# A two-helix minibinder against a clostridial YlxR domain-containing protein

Target, a YlxR domain-containing protein from Clostridia: MSQKKSSDNFKKPMRRCIGCMESKPKDELVRIAYYEGDLTVDASGRAKGRGVYLCRNAECMELAQKKNALQRNFKTNFDKETINRIFEELRHVE

Starting binder: SKEEEMRLLEEDLRELQGFLEMYQDAAEDNLYEVEELAEILQNDPNASEEDKKDFIMYRKEYFFALEQIKEIKKYIIETKEKMAAVAAQ

The site on the target runs from an N-terminal segment, which includes Ser6, Ser7, Phe10 and Pro13, to a basic surface bearing Arg15, Arg16, Arg50 and Arg72. All structures and changes in binding described here are computational predictions, unconfirmed by measurement. Each design is made from, and compared with, the best one so far, called the working design.

## 1. L16N/F19R

If the binder takes on L16N/F19R, its engagement with the target is expected to be severely impaired. Binder Leu16 and Phe19, in the first helix, both rest against target Ser7 and Phe10. With polar replacements no reliable complex emerges, which suggests that this patch needs nonpolar cover.

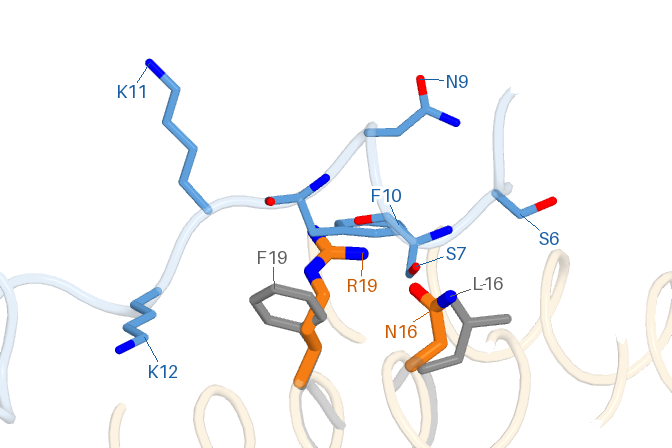
L16N/F19R laid onto the earlier pose near target Ser7 and Phe10, with old side chains gray, new ones orange and target residues blue. Dashes in these pictures mark polar contacts in a single prediction; a bond that most other predictions lack is treated as absent in the text.

## 2. E28D/D29N

Predicted binding after E28D/D29N is on par with that of the working design, which stays in place. Binder position 28 makes no lasting contact either way. Asn29 gives up the aspartate's salt bridge to target Arg15, so that charge pair appears dispensable.

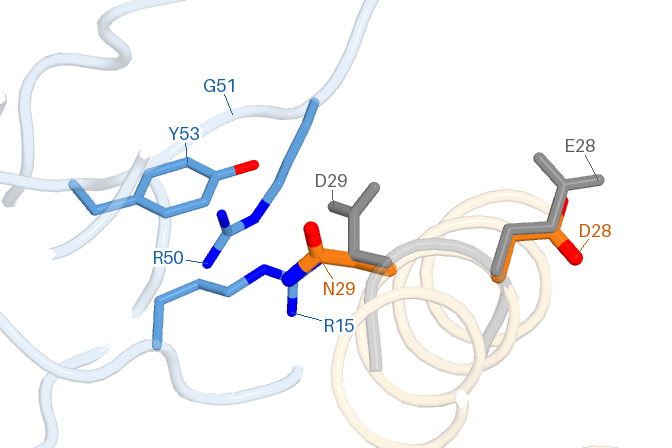
E28D/D29N beside target Arg15, Arg50 and Tyr53.

## 3. D29Y/L37D/T79Q

Modelled binding with D29Y/L37D/T79Q holds, and the swaps are not kept. Binder Tyr29 trades the salt bridge for ring packing against target Arg15 and Tyr53. Asp37 and Gln79 only graze the target.

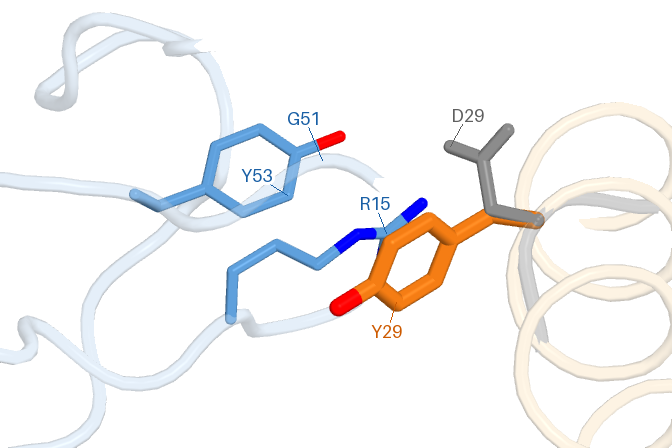
D29Y near target Arg15 and Tyr53, with the old binder laid onto the new pose.

## 4. E15N/M57Y/E71A

After E15N/M57Y/E71A, the binder is predicted to bind much tighter, and this becomes the working design. In the binder's second helix, Tyr57 packs against target Arg16, which methionine only brushed, and hydrogen-bonds to target Ser23. Ala71 keeps the contact with target Phe10 without placing a charge beside the ring. Asn15 forfeits bonds to target Lys5 and Ser7 but removes an acid near target Asp8. Any of the three could contribute.

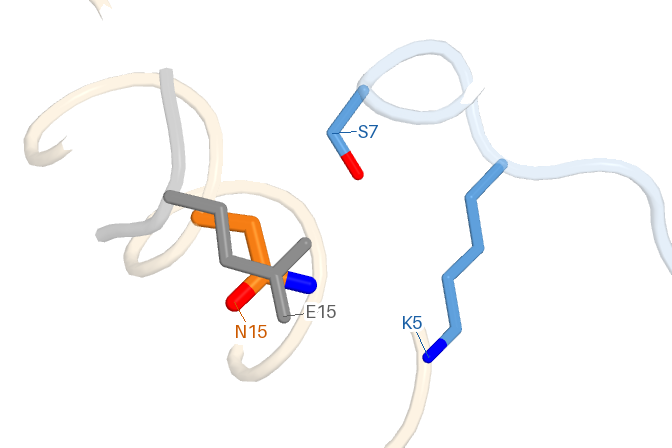
E15N beside target Lys5 and Ser7.

## 5. L16V/Y23F

For binding to the target, L16V/Y23F is predicted to be highly detrimental, leaving no dependable pose. Valine has less reach than binder Leu16 toward target Phe10, and phenylalanine lacks the hydroxyl with which binder Tyr23 bonds to the backbone of target Lys11. Either loss could be responsible.

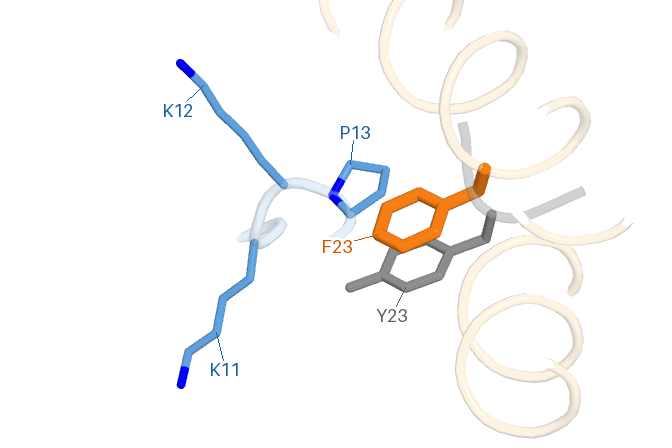
Y23F beside target Lys11, Lys12 and Pro13.

## 6. D12T/L16Y

If the binder takes on D12T/L16Y, its engagement is predicted to be greatly weakened. Binder Asp12 hydrogen-bonds to the backbone of target Ser6 and Ser7 and to the Ser7 side chain, as a carboxylate is well suited to do. Threonine may not reproduce this network, and tyrosine may crowd the space Leu16 fills. The modelled placement becomes uncertain.

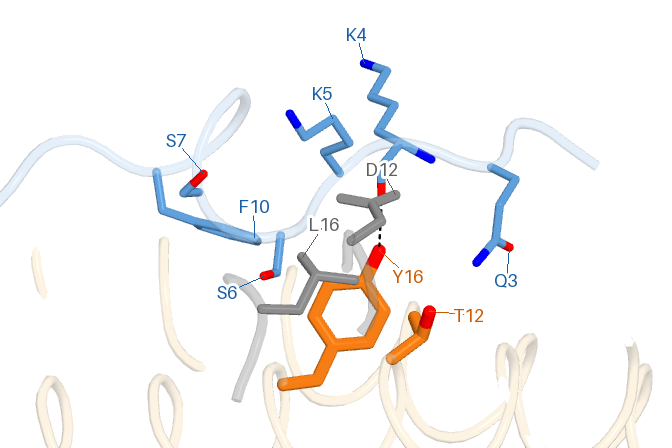
D12T/L16Y near target Lys5, Ser6, Ser7 and Phe10.

## 7. Y23L/D25G

Predicted binding after Y23L/D25G is far worse than that of the working design, with no trustworthy complex. Binder Leu23 cannot hydrogen-bond to the backbone of target Lys11. Asp25 only skims target Arg15 and Lys26 at this stage, but glycine in its place may loosen the helix.

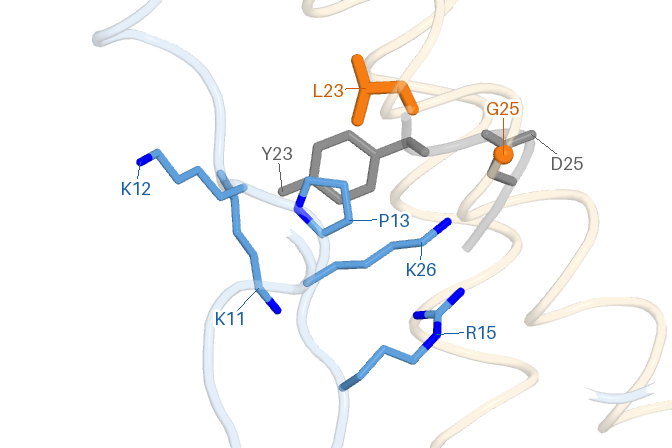
Y23L/D25G near target Lys11, Pro13, Arg15 and Lys26.

## 8. D12S/D51G

Modelled binding with D12S/D51G worsens sharply, and the binder finds no settled position. The swaps remove two of its carboxylates: Asp12, which holds target Ser6 and Ser7, and Asp51, which pairs with target Lys75. Serine, like threonine, may be a poor stand-in at position 12.

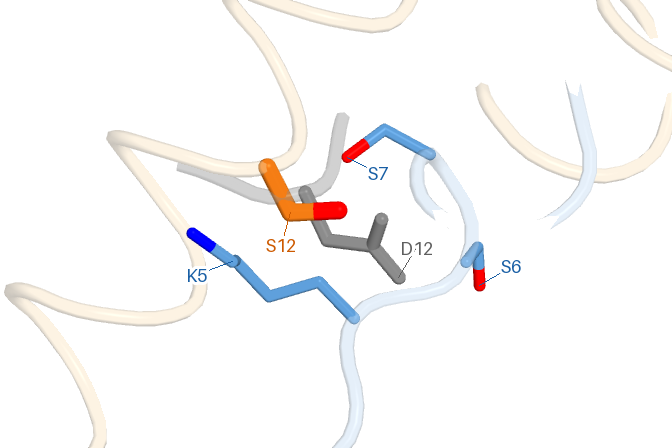
D12S beside target Lys5, Ser6 and Ser7.

## 9. M22Q/E36H

After M22Q/E36H, the binder is predicted to bind tighter, and both swaps join the working design. Binder Gln22 keeps methionine's contact with target Pro13 but not with Lys12. His36 lies against target Arg50, where glutamate had no stable partner, and binder Asp25 forms salt bridges with target Arg15 and Lys26. The wider interface may explain the gain.

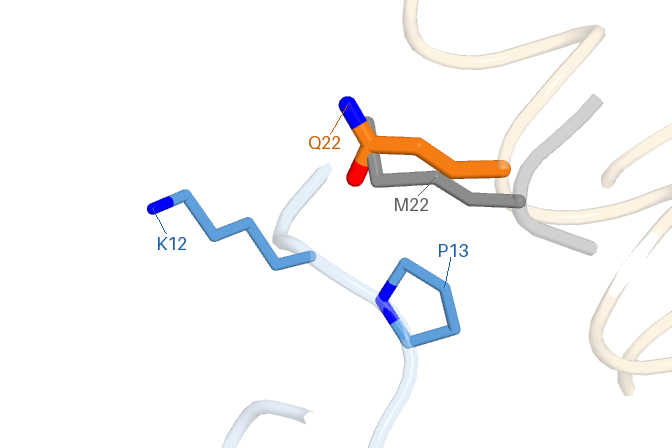
M22Q beside target Lys12 and Pro13.

## 10. F19M/D25N/I72L

For binding to the target, F19M/D25N/I72L is expected to be very damaging. Binder Phe19 spans target Ser7, Phe10 and Lys11, whereas methionine reaches only Phe10, so the broad ring may matter beyond its hydrophobicity. Binder Asn25 also loses both salt bridges, while Leu72 still meets target Phe10.

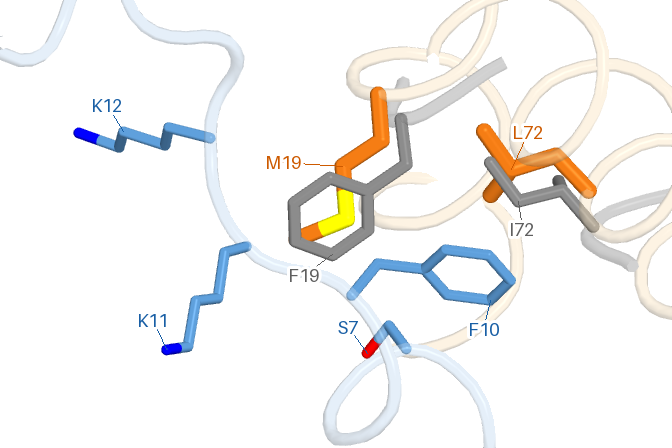
F19M/I72L near target Ser7, Phe10 and Lys11.

## 11. L16G/E33D/I72V

If the binder takes on L16G/E33D/I72V, its engagement is expected to be badly impaired. Binder positions 16 and 72 both lose nonpolar bulk beside target Phe10, and the acid paired with target Arg50 is shortened. No credible pose remains, plausibly because Phe10 is left poorly covered.

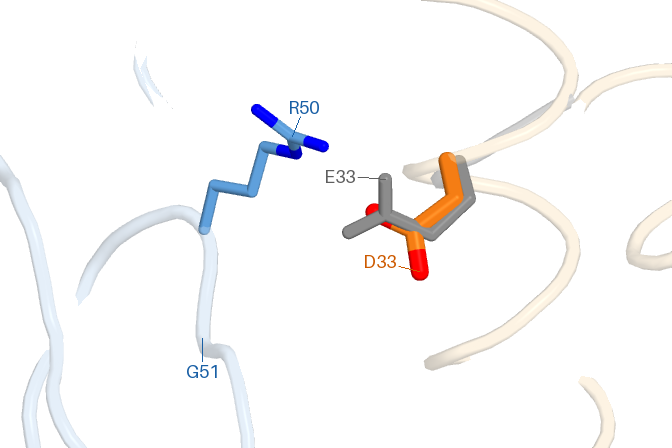
E33D near target Arg50 and Gly51, with the variant laid onto the earlier pose.

## 12. D12V/Y23V/Y75L

Predicted binding after D12V/Y23V/Y75L falls far below that of the working design. These nonpolar binder residues cannot make their predecessors' hydrogen bonds to target Ser6, Ser7, Lys11 and Asn9. The binder shifts, and Leu16 leaves the two serines. New bonds to target Met14 and Arg15 evidently do not compensate.

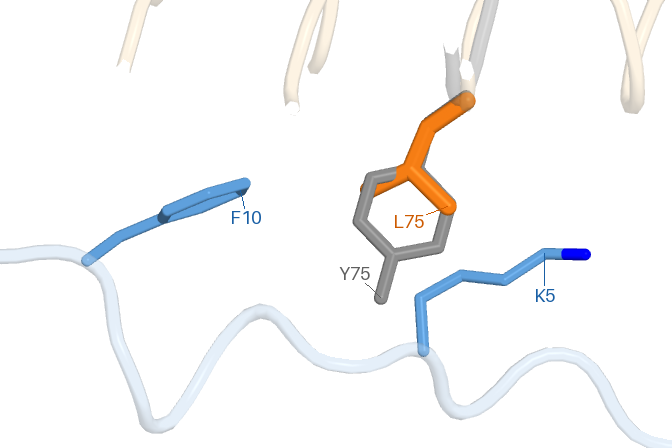
Y75L near target Lys5 and Phe10, with the old binder laid onto the new pose.

## 13. Y23W/Y57F

Modelled binding with Y23W/Y57F holds, and the working design is unchanged. Binder Trp23 retains the hydrogen bond to the backbone of target Lys11 and packs against Lys12 and Pro13. Unlike phenylalanine, leucine or valine, it offers both a ring and a donor. Binder Phe57 stays on target Arg16 without bonding to Ser23, and the salt bridges of binder Asp25 lapse, so neither feature seems essential.

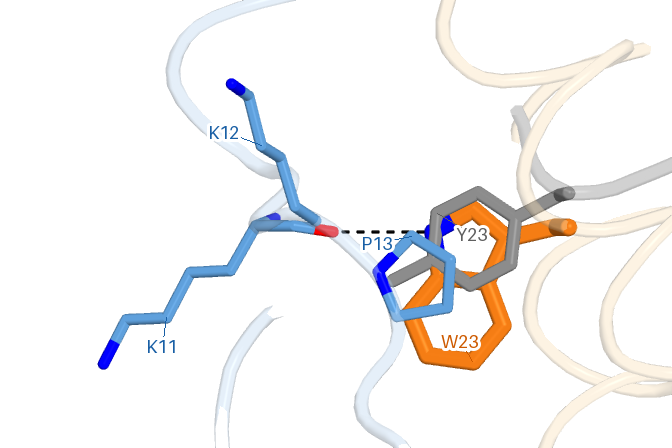
Y23W beside target Lys11, Lys12 and Pro13.

## 14. L16N/F19N

After L16N/F19N, the binder is expected to bind far more loosely. Binder Asn16 makes only glancing contact with target Ser7 and Phe10, and Asn19 exchanges broad packing for a hydrogen bond to the Phe10 backbone. Binder Asp12 also loses part of its hold. A polar bond seems poor compensation for lost nonpolar surface here.

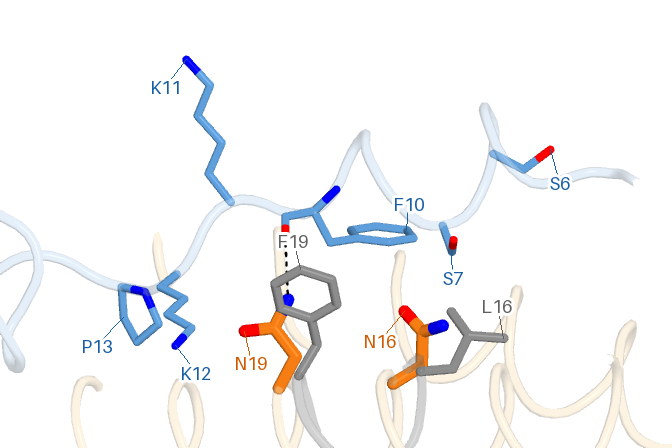
L16N/F19N near target Ser7, Phe10 and Lys11.

## 15. E33A/K60G

For binding to the target, E33A/K60G is predicted to be beneficial, and the working design adopts it. Binder Ala33 still packs against target Arg50 although the salt bridge is gone, and position 60 has no persistent contact before or after. Binder Asp29 gains target Arg31 as a partner, and His36 meets target Phe74. A smaller residue at 33 may let the helix settle better, though the two swaps are not tested separately.

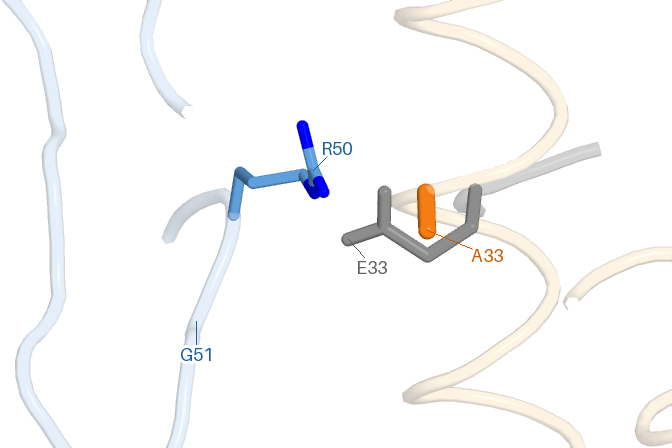
E33A beside target Arg50 and Gly51.

## 16. A33L/E50Q

If the binder takes on A33L/E50Q, its engagement is predicted to be impaired. Despite its size, binder Leu33 makes less contact with target Arg50 than alanine does, and His36 leaves target Phe74, hinting at a poorer fit. Neutral Gln50 in the binder also loses the salt bridge to target Arg72.

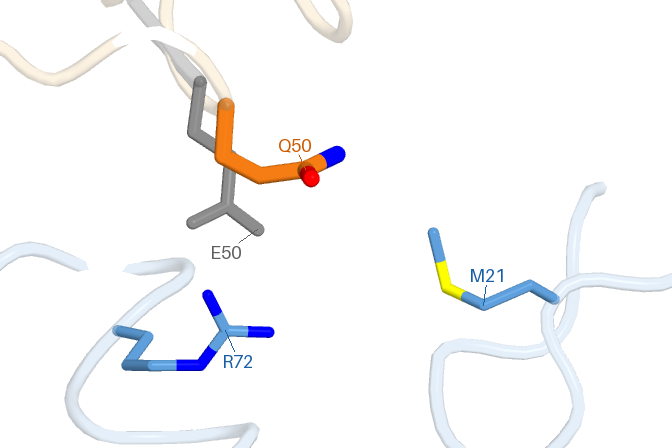
E50Q beside target Met21 and Arg72.

## 17. Y32S/I40F/Y58H

Predicted binding after Y32S/I40F/Y58H matches that of the working design, which is retained. Binder Ser32 sheds tyrosine's packing on target Gly49 and Arg50, Phe40 takes over isoleucine's contact with target Lys75, and position 58 remains marginal. The contacts do not show why the lost packing costs so little.

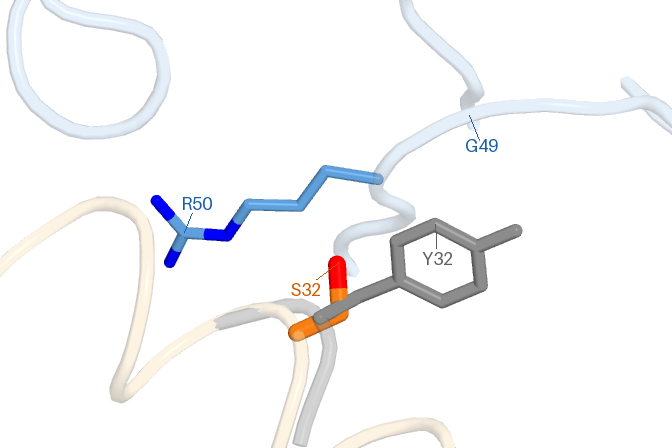
Y32S beside target Gly49 and Arg50.

## 18. E50W/Y75L/T79R

Modelled binding with E50W/Y75L/T79R worsens, and the swaps are dropped. Binder Trp50 lies against target Arg72 but cannot pair with its charge. Leu75 keeps its packing on target Ser6 and Phe10 but loses the hydrogen bond to Asn9. A new bond from binder Arg79 to target Ser6 apparently does not offset these losses.

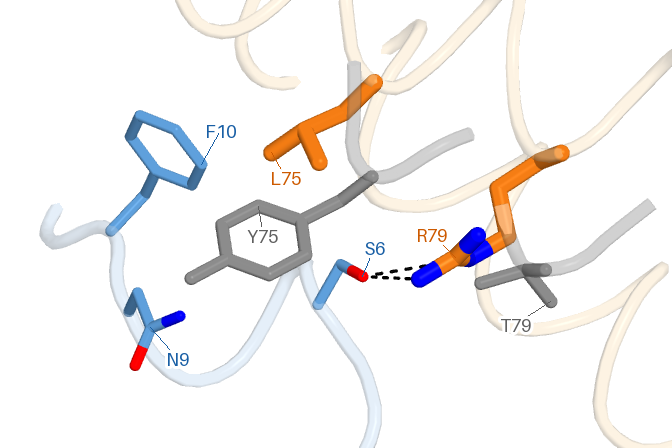
Y75L/T79R near target Ser6, Asn9 and Phe10.

## What the target asks of a binder

The best binder overall is design 15, which carries E15N/M22Q/E33A/E36H/M57Y/K60G/E71A. Its interface is modelled with confidence, and it is predicted to bind far better than the starting binder.

Final binder: SKEEEMRLLEEDLRNLQGFLEQYQDAAEDNLYAVEHLAEILQNDPNASEEDKKDFIYYRGEYFFALEQIKAIKKYIIETKEKMAAVAAQ

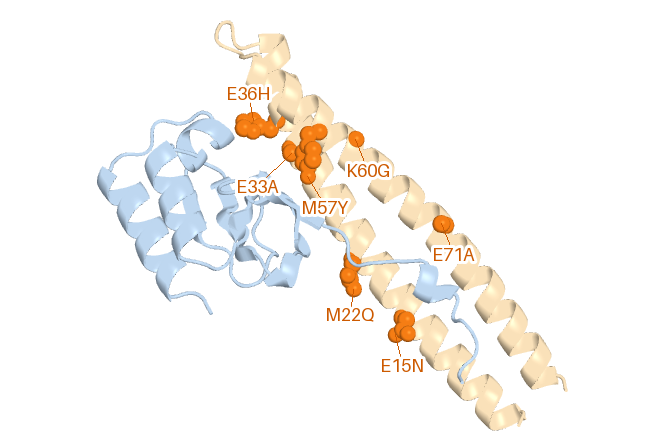
The whole final complex, with the target pale blue, the binder pale orange and the side chains that differ from the start as orange spheres.

Because the swaps come in groups, preferences at single positions remain inferences. Above all, the predictions favor a close fit to the target's N-terminal segment. This calls for aspartate at binder position 12 to hold target Ser6 and Ser7, leucine at 16 and phenylalanine at 19 against target Phe10, and a ring with a donor, tyrosine or tryptophan, at 23 for the backbone of target Lys11. Binder Ala71, Ile72 and Tyr75 complete the cover around Phe10.

On the basic surface, the predictions favor an aromatic residue at binder position 57 against target Arg16, a small residue at 33 and histidine at 36 beside target Arg50, and glutamate at 50 opposite target Arg72. Not every basic residue needs an acidic partner, and binder positions 29 and 32 appear tolerant.

The changes to avoid, on these predictions, are polar or resized replacements for binder Leu16 and Phe19, loss of the hydrogen-bonding groups at 12, 23 and 75, and an uncharged residue at 50.